# A helical minibinder against RsfS, substitution by substitution

The target was RsfS, a bacterial ribosomal silencing factor. Its binding site combined a helical patch of aromatic residues and leucines, strands bearing both hydrophobic and charged side chains, and neighboring loops.

Target sequence: MPVSTHDLLEAAVAGAAEKIGLNTTVLYCGELIDAFDALVIVSGRNDRQVRAIAEEIERLGQLQGRKTLREEGWSDGRWVALDYGDVIVHVFEEEAREYYDLEHLWSAAPTYRP

Starting binder, 72 residues: SIEELKKELEEVAEKAKEAIRNGAEEEEIQNLVEELYQTAKELFVAGLDDGSVSLPDVLEFIKNAIEEVENQ

Co-folded model of the target and the binder:
Amino acid sequence: MPVSTHDLLEAAVAGAAEKIGLNTTVLYCGELIDAFDALVIVSGRNDRQVRAIAEEIERLGQLQGRKTLREEGWSDGRWVALDYGDVIVHVFEEEAREYYDLEHLWSAAPTYRP
Amino acid sequence: SIEELKKELEEVAEKAKEAIRNGAEEEEIQNLVEELYQTAKELFVAGLDDGSVSLPDVLEFIKNAIEEVENQ
Repeated sequence: MPVSTHDLLEAAVAGAAEKIGLNTTVLYCGELIDAFDALVIVSGRNDRQVRAIAEEIERLGQLQGRKTLREEGWSDGRWVALDYGDVIVHVFEEEAREYYDLEHLWSAAPTYRP
Repeated sequence: SIEELKKELEEVAEKAKEAIRNGAEEEEIQNLVEELYQTAKELFVAGLDDGSVSLPDVLEFIKNAIEEVENQ
């Protein structure tokens, strides 16, 4: 895994922690698929915290010179996705995380829970 | 394409449900379930690559297909 990808994962984990994100989970999908290296999944208790977590992650990524290729979900606040290409960050409201169950789809991936 | 993968996912899900209903061998059912998950991962990836589709809509489609099989 490239150093820039590792540093972005650290930034995502740190940003989630700074905003008291819940159940932060890193799935290392690169062994299962070539399209990206990792998913970061984190929960917020409500739409404001979801946005705050996503904003802090994005701020820390920008300090590393990283920009998203695509962002989705800011207006609704149930689910914000930050797609960096190599790393995809998903910040969910708790109920949305349980509903979509993205972790089930990728359950064979090596998992890190900081 | 997204539409081709959606069709493929629906077809595999239907095959898996039919195999379960007809009491197929455990190995056959497992192979279909594995194919279902592989197709779902490919659809997830296609959804990331296609900026014209919503990631929530793609995940909803995937979730529904998997649940139909698992609730059989």

Every effect on binding described here, like every structure, was predicted by computation and not measured. Each design was compared with its parent sequence, the best one up to that point. Substituted residues always belong to the binder, and the partners they touch to the target.

## The hydrophobic center and the target's tyrosines

The first design had methionine in place of Phe44, a residue of the binder's second helix that lay against target Phe36, Leu39, Leu102 and Trp106. Predicted binding was essentially unchanged, and the parent sequence stayed. Methionine kept Leu39 and Trp106, while binder Leu55 gained contact with target Trp79. A flexible hydrophobic chain apparently could stand in for the ring.

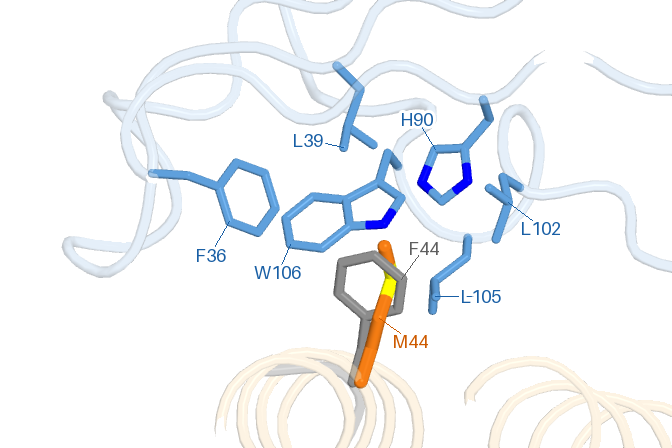
Methionine in place of Phe44 near target Phe36, Leu39 and Trp106, with the old side chain gray, the new one orange and target residues blue. Only one of the repeated predictions is pictured each time, with dashes for its possible hydrogen bonds; the text goes by what most predictions agree on, which may be fewer bonds.

Next came proline in place of Glu60, which hydrogen-bonded to target Tyr99, and valine in place of Ile66, which grazed His104 and Leu105. Computed binding went down. Pro60 touched Tyr100 but lacked the bond to Tyr99. Proline may also have strained the third helix, although neither substitution was tested alone.

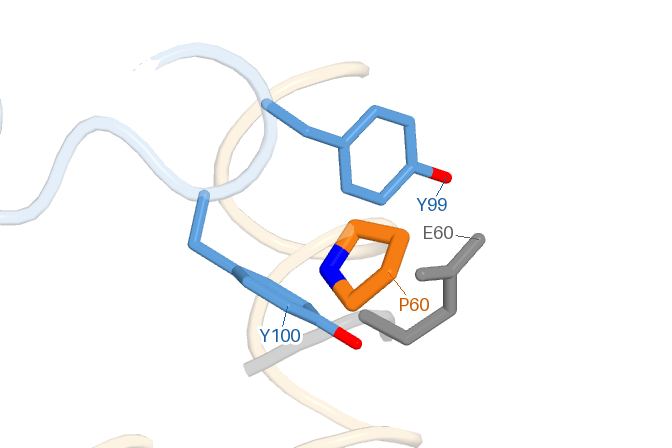
Proline in place of Glu60, beside target Tyr99 and Tyr100.

Valine in place of Leu59 altered a third-helix residue resting against target Trp79, Tyr100 and Leu102. This design was predicted to bind far better and became the parent sequence. Valine kept the same partners, while binder Leu55, Pro56 and Ile62 gained contacts with target Trp79, Tyr100 and Leu105, respectively. The shorter side chain probably let the surrounding helix settle closer.

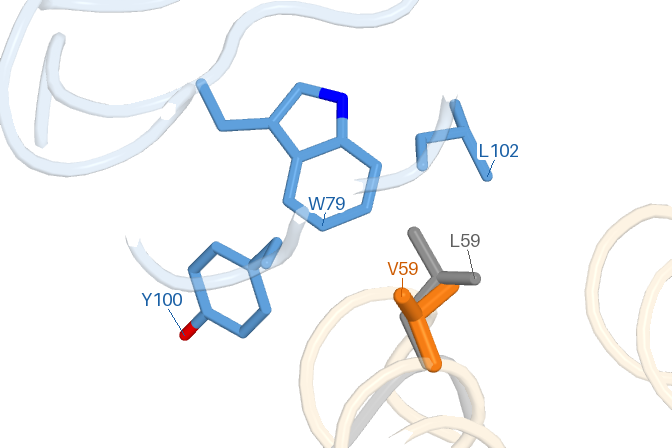
Valine in place of Leu59, among target Trp79, Tyr100 and Leu102.

## The second helix and the target's strands

Threonine in place of Leu48 was paired with arginine in place of Asp49. The leucine had touched target Phe36 and Ile88 and bonded through its backbone to Arg70, which the aspartate only brushed. Predicted binding was improved, and both substitutions were carried forward. Thr48 retained Arg70 and Ile88 and met Asp83. Arg49 formed a salt bridge with Asp83 and hydrogen bonds to the backbone of Ala35 and Gly85. Exchanging a negative charge for a positive one near Asp83 plausibly helped, though the gain belonged to the pair.

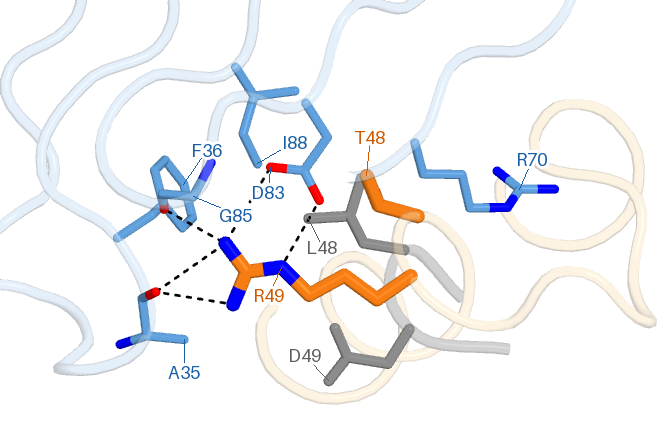
Threonine in place of Leu48 and arginine in place of Asp49, near target Ala35, Asp83, Gly85 and Ile88.

Another design put lysine in place of Ala40, which skimmed target Leu105, and aspartate in place of Thr48, which sat against Asp83 and Ile88. Predicted binding was much weaker. Asp48 brought its negative charge close to that of Asp83, a likely repulsion. Lys40 bonded to the backbone of Leu105, but binder Tyr37 and Lys41 lost contact with that residue, and Tyr37 lost its bond to His104.

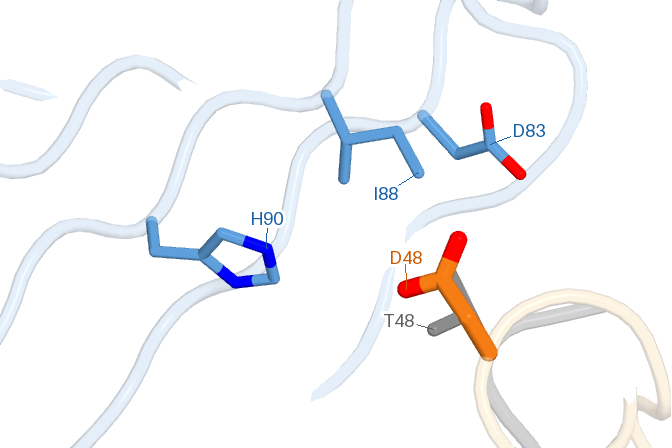
Aspartate in place of Thr48, with target Asp83, Ile88 and His90.

In the loop after the second helix, glutamine went in place of Gly51, which hardly reached target Arg70. Computed binding stayed about level, so glycine was retained. Nearby binder backbone groups gained hydrogen bonds to Arg70, but glutamine itself remained marginal and seemed to have little to grip.

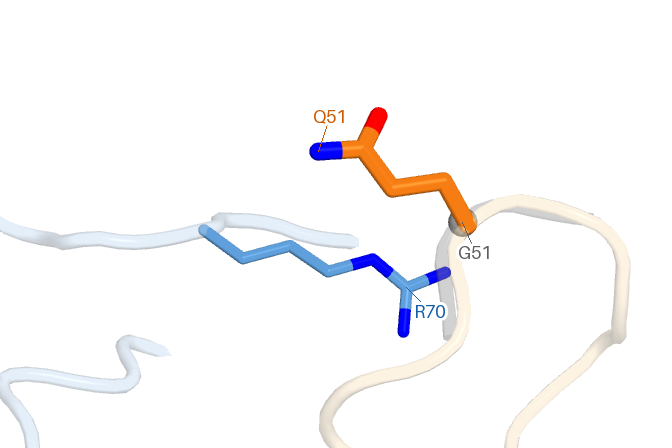
Glutamine in place of Gly51, near target Arg70.

## Around target Leu105 and Trp79

Methionine in place of Ala40, at the edge of target Leu105, came with tryptophan in place of Val59, which met Trp79, Tyr100 and Leu102. The design was expected to be a far weaker binder. Both new side chains touched Leu105, and Trp59 also bonded to the backbone of Tyr100. Their bulk may have prevented a close fit despite the added contacts.

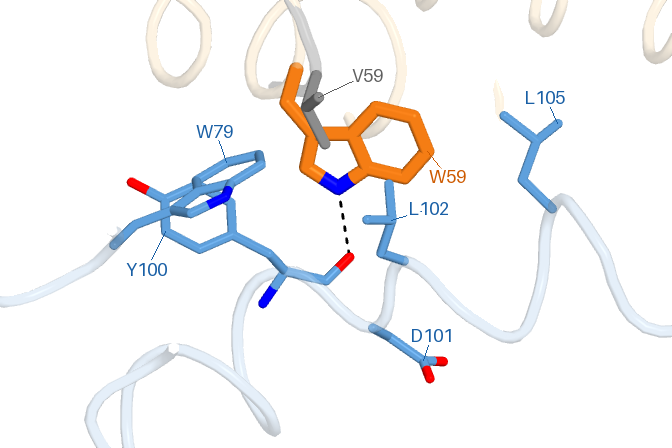
Tryptophan in place of Val59, among target Trp79, Tyr100, Leu102 and Leu105.

The following design had glutamate in place of Ala40, threonine in place of Lys41 and leucine in place of Asp50. Lys41 had lain along target Leu105 and Trp106, while Ala40 and Asp50 only brushed Leu105 and Arg70, respectively. Computed binding went down sharply. Glu40 now contacted Leu105, Thr41 traded Leu105 for Ile33, and binder Tyr37 lost His104 and Leu105. A charge against that hydrophobic surface may have contributed.

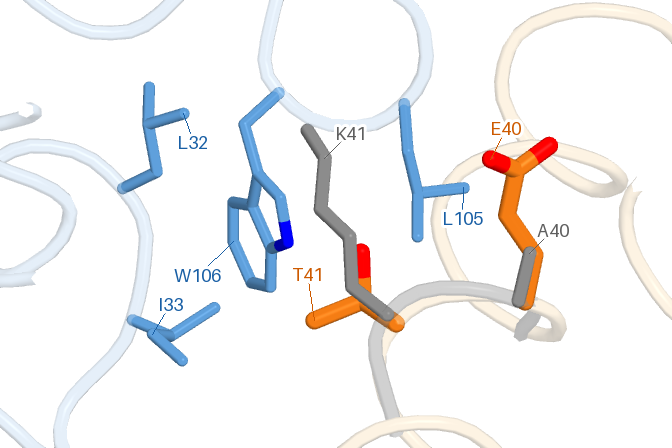
Threonine in place of Lys41 and glutamate in place of Ala40, near target Ile33, Leu105 and Trp106.

Leucine in place of Ala40 was combined with proline in place of Val45 and glycine in place of Glu60. The alanine had grazed target Leu105, the valine had touched Ala35 and Phe36, and the glutamate had bonded to Tyr99. Predicted binding was greatly reduced. The binder could not be placed reliably, leaving its contacts unknown, but proline and glycine both tend to destabilize helices.

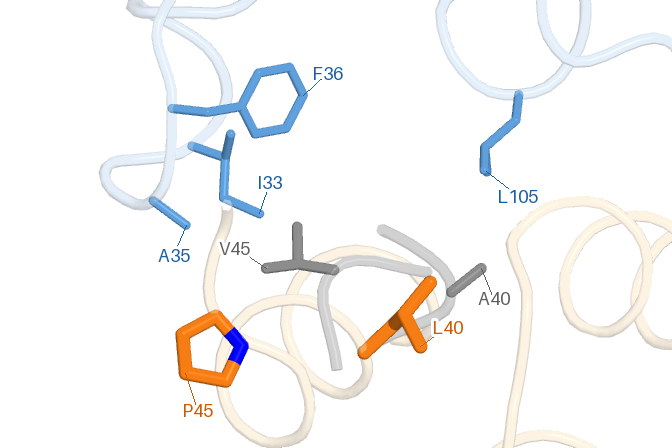
Proline in place of Val45 and leucine in place of Ala40, laid onto the parent's pose near target Ala35, Phe36 and Leu105.

Valine went in place of Thr48, a neighbor of target Arg70, Asp83 and Ile88, and phenylalanine in place of Leu55, which touched Trp79 and bonded through its backbone to Glu72. This design was predicted to bind far worse. Val48 kept only Ile88, while Phe55 added His90. The lost Arg70 bond or crowding by the ring could have been responsible.

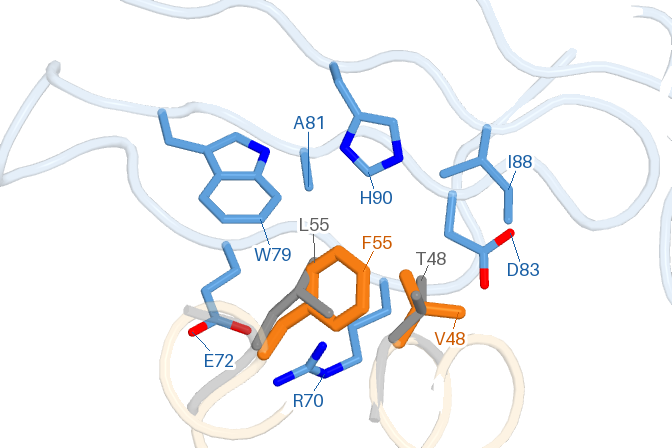
Phenylalanine in place of Leu55 and valine in place of Thr48, with target Arg70, Trp79, Ile88 and His90.

Asparagine in place of Lys41, proline in place of Arg49 and valine in place of Leu55 came together. The old residues' partners included target Trp106, Asp83 and Trp79, respectively. Predicted binding was far weaker, and no dependable arrangement of the complex emerged. Proline could not supply arginine's salt bridge, one possible cause among several.

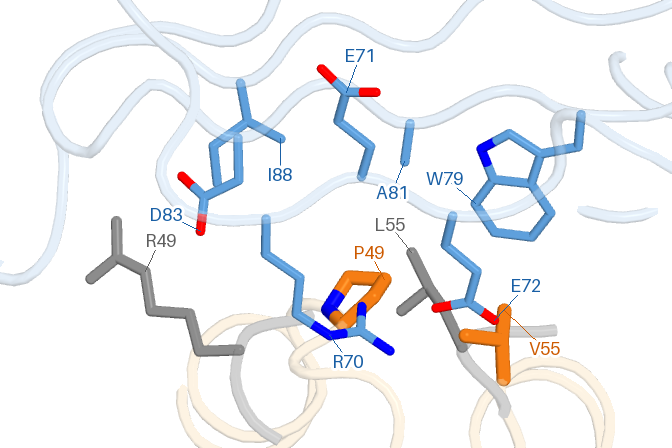
Proline in place of Arg49 and valine in place of Leu55, laid onto the parent's pose near target Glu72, Trp79 and Asp83.

## The rim and center of the site

One design carried asparagine in place of Ser54, which lightly touched target Glu72, and phenylalanine in place of Lys63, which leaned on Tyr99. Computed binding fell steeply. Phe63 contacted Asp101, His104 and Leu105 instead, Asn54 had no lasting partner, and binder Leu55 lost its backbone bond to Glu72. Further losses at binder Phe44 and Thr48 suggested that the interface had shifted.

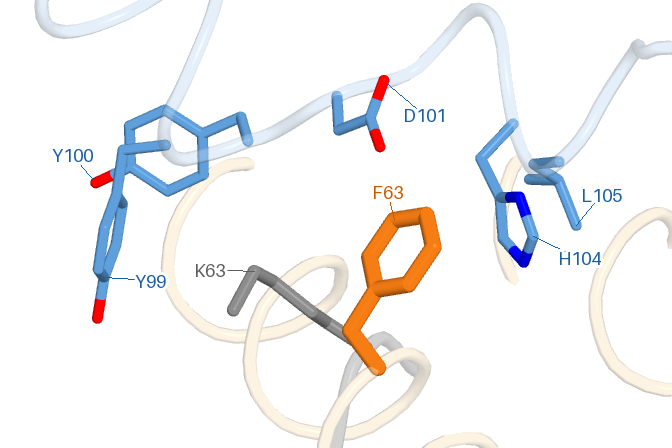
Phenylalanine in place of Lys63, near target Tyr99, Asp101, His104 and Leu105.

Arginine in place of Glu42 was tried with histidine in place of Phe44 and proline in place of Arg49. Glu42 had scarcely met target Ile33, Phe44 lay among Leu39, Leu102, Leu105 and Trp106, and Arg49 held Asp83 and the adjoining loops. The result was expected to be a much weaker binder. Arg42 stayed peripheral, His44 bonded to Trp106, and Pro49 lost arginine's salt bridge and hydrogen bonds. That loss probably mattered, as might a less hydrophobic ring among leucines.

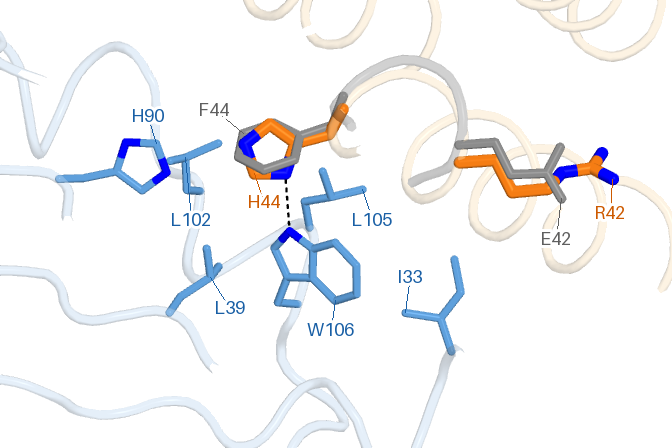
Histidine in place of Phe44 and arginine in place of Glu42, with target Ile33, Leu39, Leu102 and Trp106.

Leucine was then put in place of both Ala40, bordering target Leu105, and Val59, which contacted Trp79, Tyr100 and Leu102. Predicted binding was greatly reduced. Leu40 rested on Leu105, but Leu59 lacked the Leu102 contact, and binder Pro56 lost Tyr100. This agreed with the earlier preference for valine at 59, though position 40 may have shared the cost.

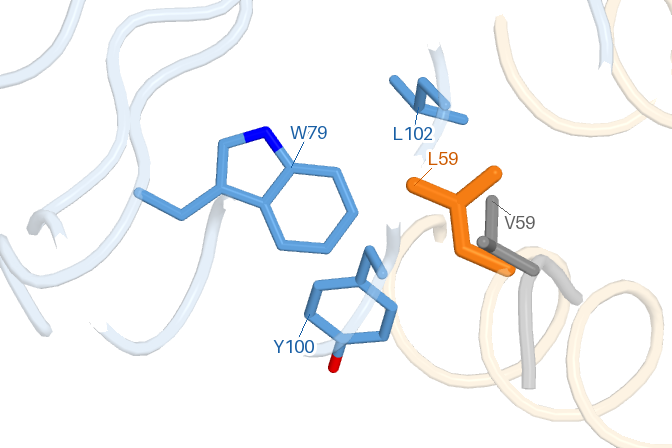
Leucine in place of Val59, beside target Trp79, Tyr100 and Leu102.

The next design had glutamate in place of Arg21, leucine in place of Thr48 and valine in place of Ile66. Arg21 had no regular target partner, Thr48 met Arg70, Asp83 and Ile88, and Ile66 skimmed His104 and Leu105. It was predicted to bind worse. Leu48 kept threonine's partners, neither Glu21 nor Val66 held the target, and binder Phe44 traded Leu39 for Phe36. These contacts offered no clear explanation.

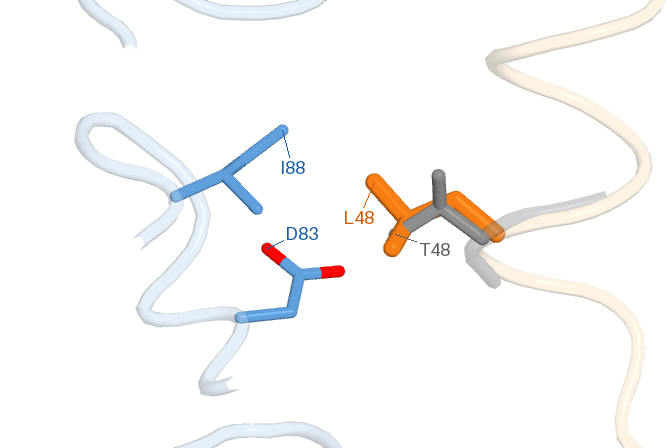
Leucine in place of Thr48, against target Asp83 and Ile88.

## Target Trp79, His90 and Trp106

Proline in place of Ser54, on the fringe of target Glu72, accompanied phenylalanine in place of Leu55, which contacted Glu72 and Trp79. Computed binding went down. Pro54 stayed marginal, and Phe55 again reached His90. Both designs with this ring lost ground, hinting that it was too bulky there, though it was never isolated.

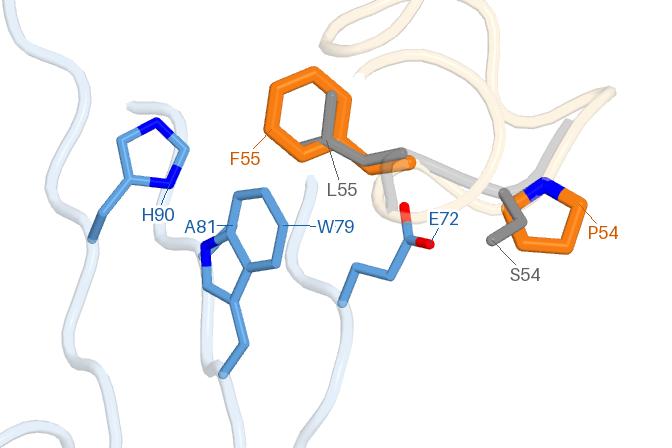
Phenylalanine in place of Leu55 and proline in place of Ser54, near target Glu72, Trp79 and His90.

Methionine in place of Phe44 returned, now with valine in place of Pro56. The ring had lain among the target's leucines and Trp106, and the proline against Trp79 and Tyr100. Predicted binding was weaker. Met44 exchanged Leu39 for His90, and Val56 kept proline's partners. Since methionine alone had been neutral in an earlier parent, suspicion fell on the loss of proline, which often suits the start of a helix.

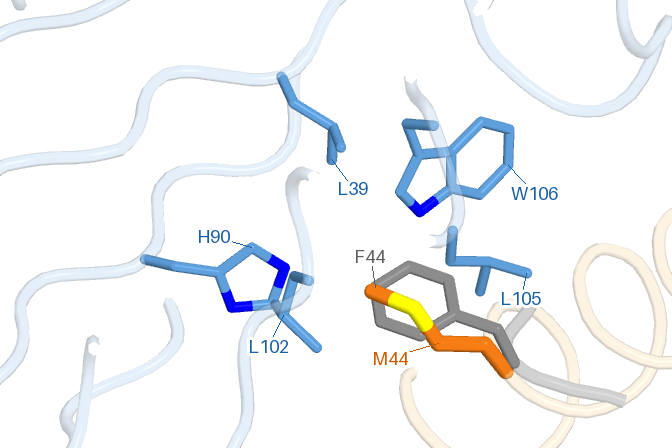
Methionine in place of Phe44, among target Leu39, His90, Leu102 and Trp106.

Glycine went in place of Ala40, which just reached target Leu105, and aspartate in place of Lys41, which spanned Leu105 and Trp106. This design was predicted to bind much worse. Gly40 remained marginal, and Asp41 retained only Trp106. Both residues form helices poorly, and aspartate was probably too short to cover the patch.

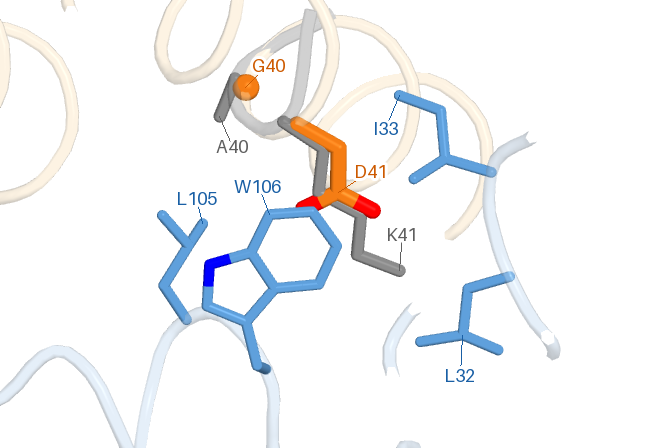
Aspartate in place of Lys41 and glycine in place of Ala40, near target Leu105 and Trp106.

Glutamine in place of Lys41 was combined with tyrosine in place of Phe44 and proline in place of Ser54. Lys41 and Phe44 had shared target Leu105 and Trp106, with the ring also meeting Leu39 and Leu102, while Ser54 grazed Glu72. Predicted binding was stronger, and all three substitutions were kept. Gln41 preserved lysine's contacts and bonded to the backbone of Leu105. Tyr44 added Phe36, Ile88 and a hydrogen bond to His90, while Pro54 remained peripheral. Adding hydrogen bonds without giving up hydrophobic contact probably helped, but no single substitution could be credited.

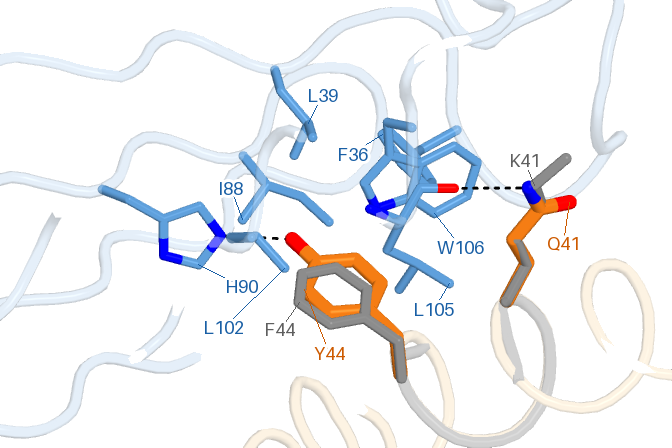
Tyrosine in place of Phe44 and glutamine in place of Lys41, with target Phe36, His90, Leu105 and Trp106.

## The whole interface

That design was the best overall. It differed from the start by carrying Gln41, Tyr44, Thr48, Arg49, Pro54 and Val59, and was predicted to bind far better, with a confidently modelled interface.

Final binder: SIEELKKELEEVAEKAKEAIRNGAEEEEIQNLVEELYQTAQELYVAGTRDGSVPLPDVVEFIKNAIEEVENQ

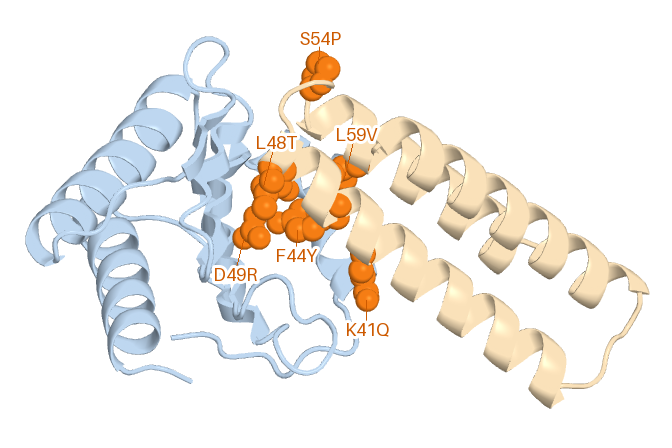
The final complex, with the target pale blue, the binder pale orange and side chains that differ from the start as orange spheres.

On the binder's second helix, the predictions favored a large, mostly hydrophobic residue at 44, with tyrosine also able to bond to target His90. They favored a side chain at 41 long enough to cover target Leu105 and Trp106, and threonine at 48 together with arginine at 49 beside target Asp83. On the third helix, the clearest preference was for compact valine at 59, supported by Leu55 and Pro56 against target Trp79. Binder Tyr37 and Glu70 bonded to target His104, and binder Glu60 and Lys63 to target Tyr99.

The predictions disfavored larger residues at 59. On the less direct evidence of combined substitutions, they also argued against phenylalanine at 55 or 63, a negative charge at 48, proline at 45, 49 or 60, and every replacement tried for Ala40. Extra bulk often added contacts while computed binding fell, so the favored binder had intact helices, closely fitting hydrophobic side chains and polar groups with matching partners on the target.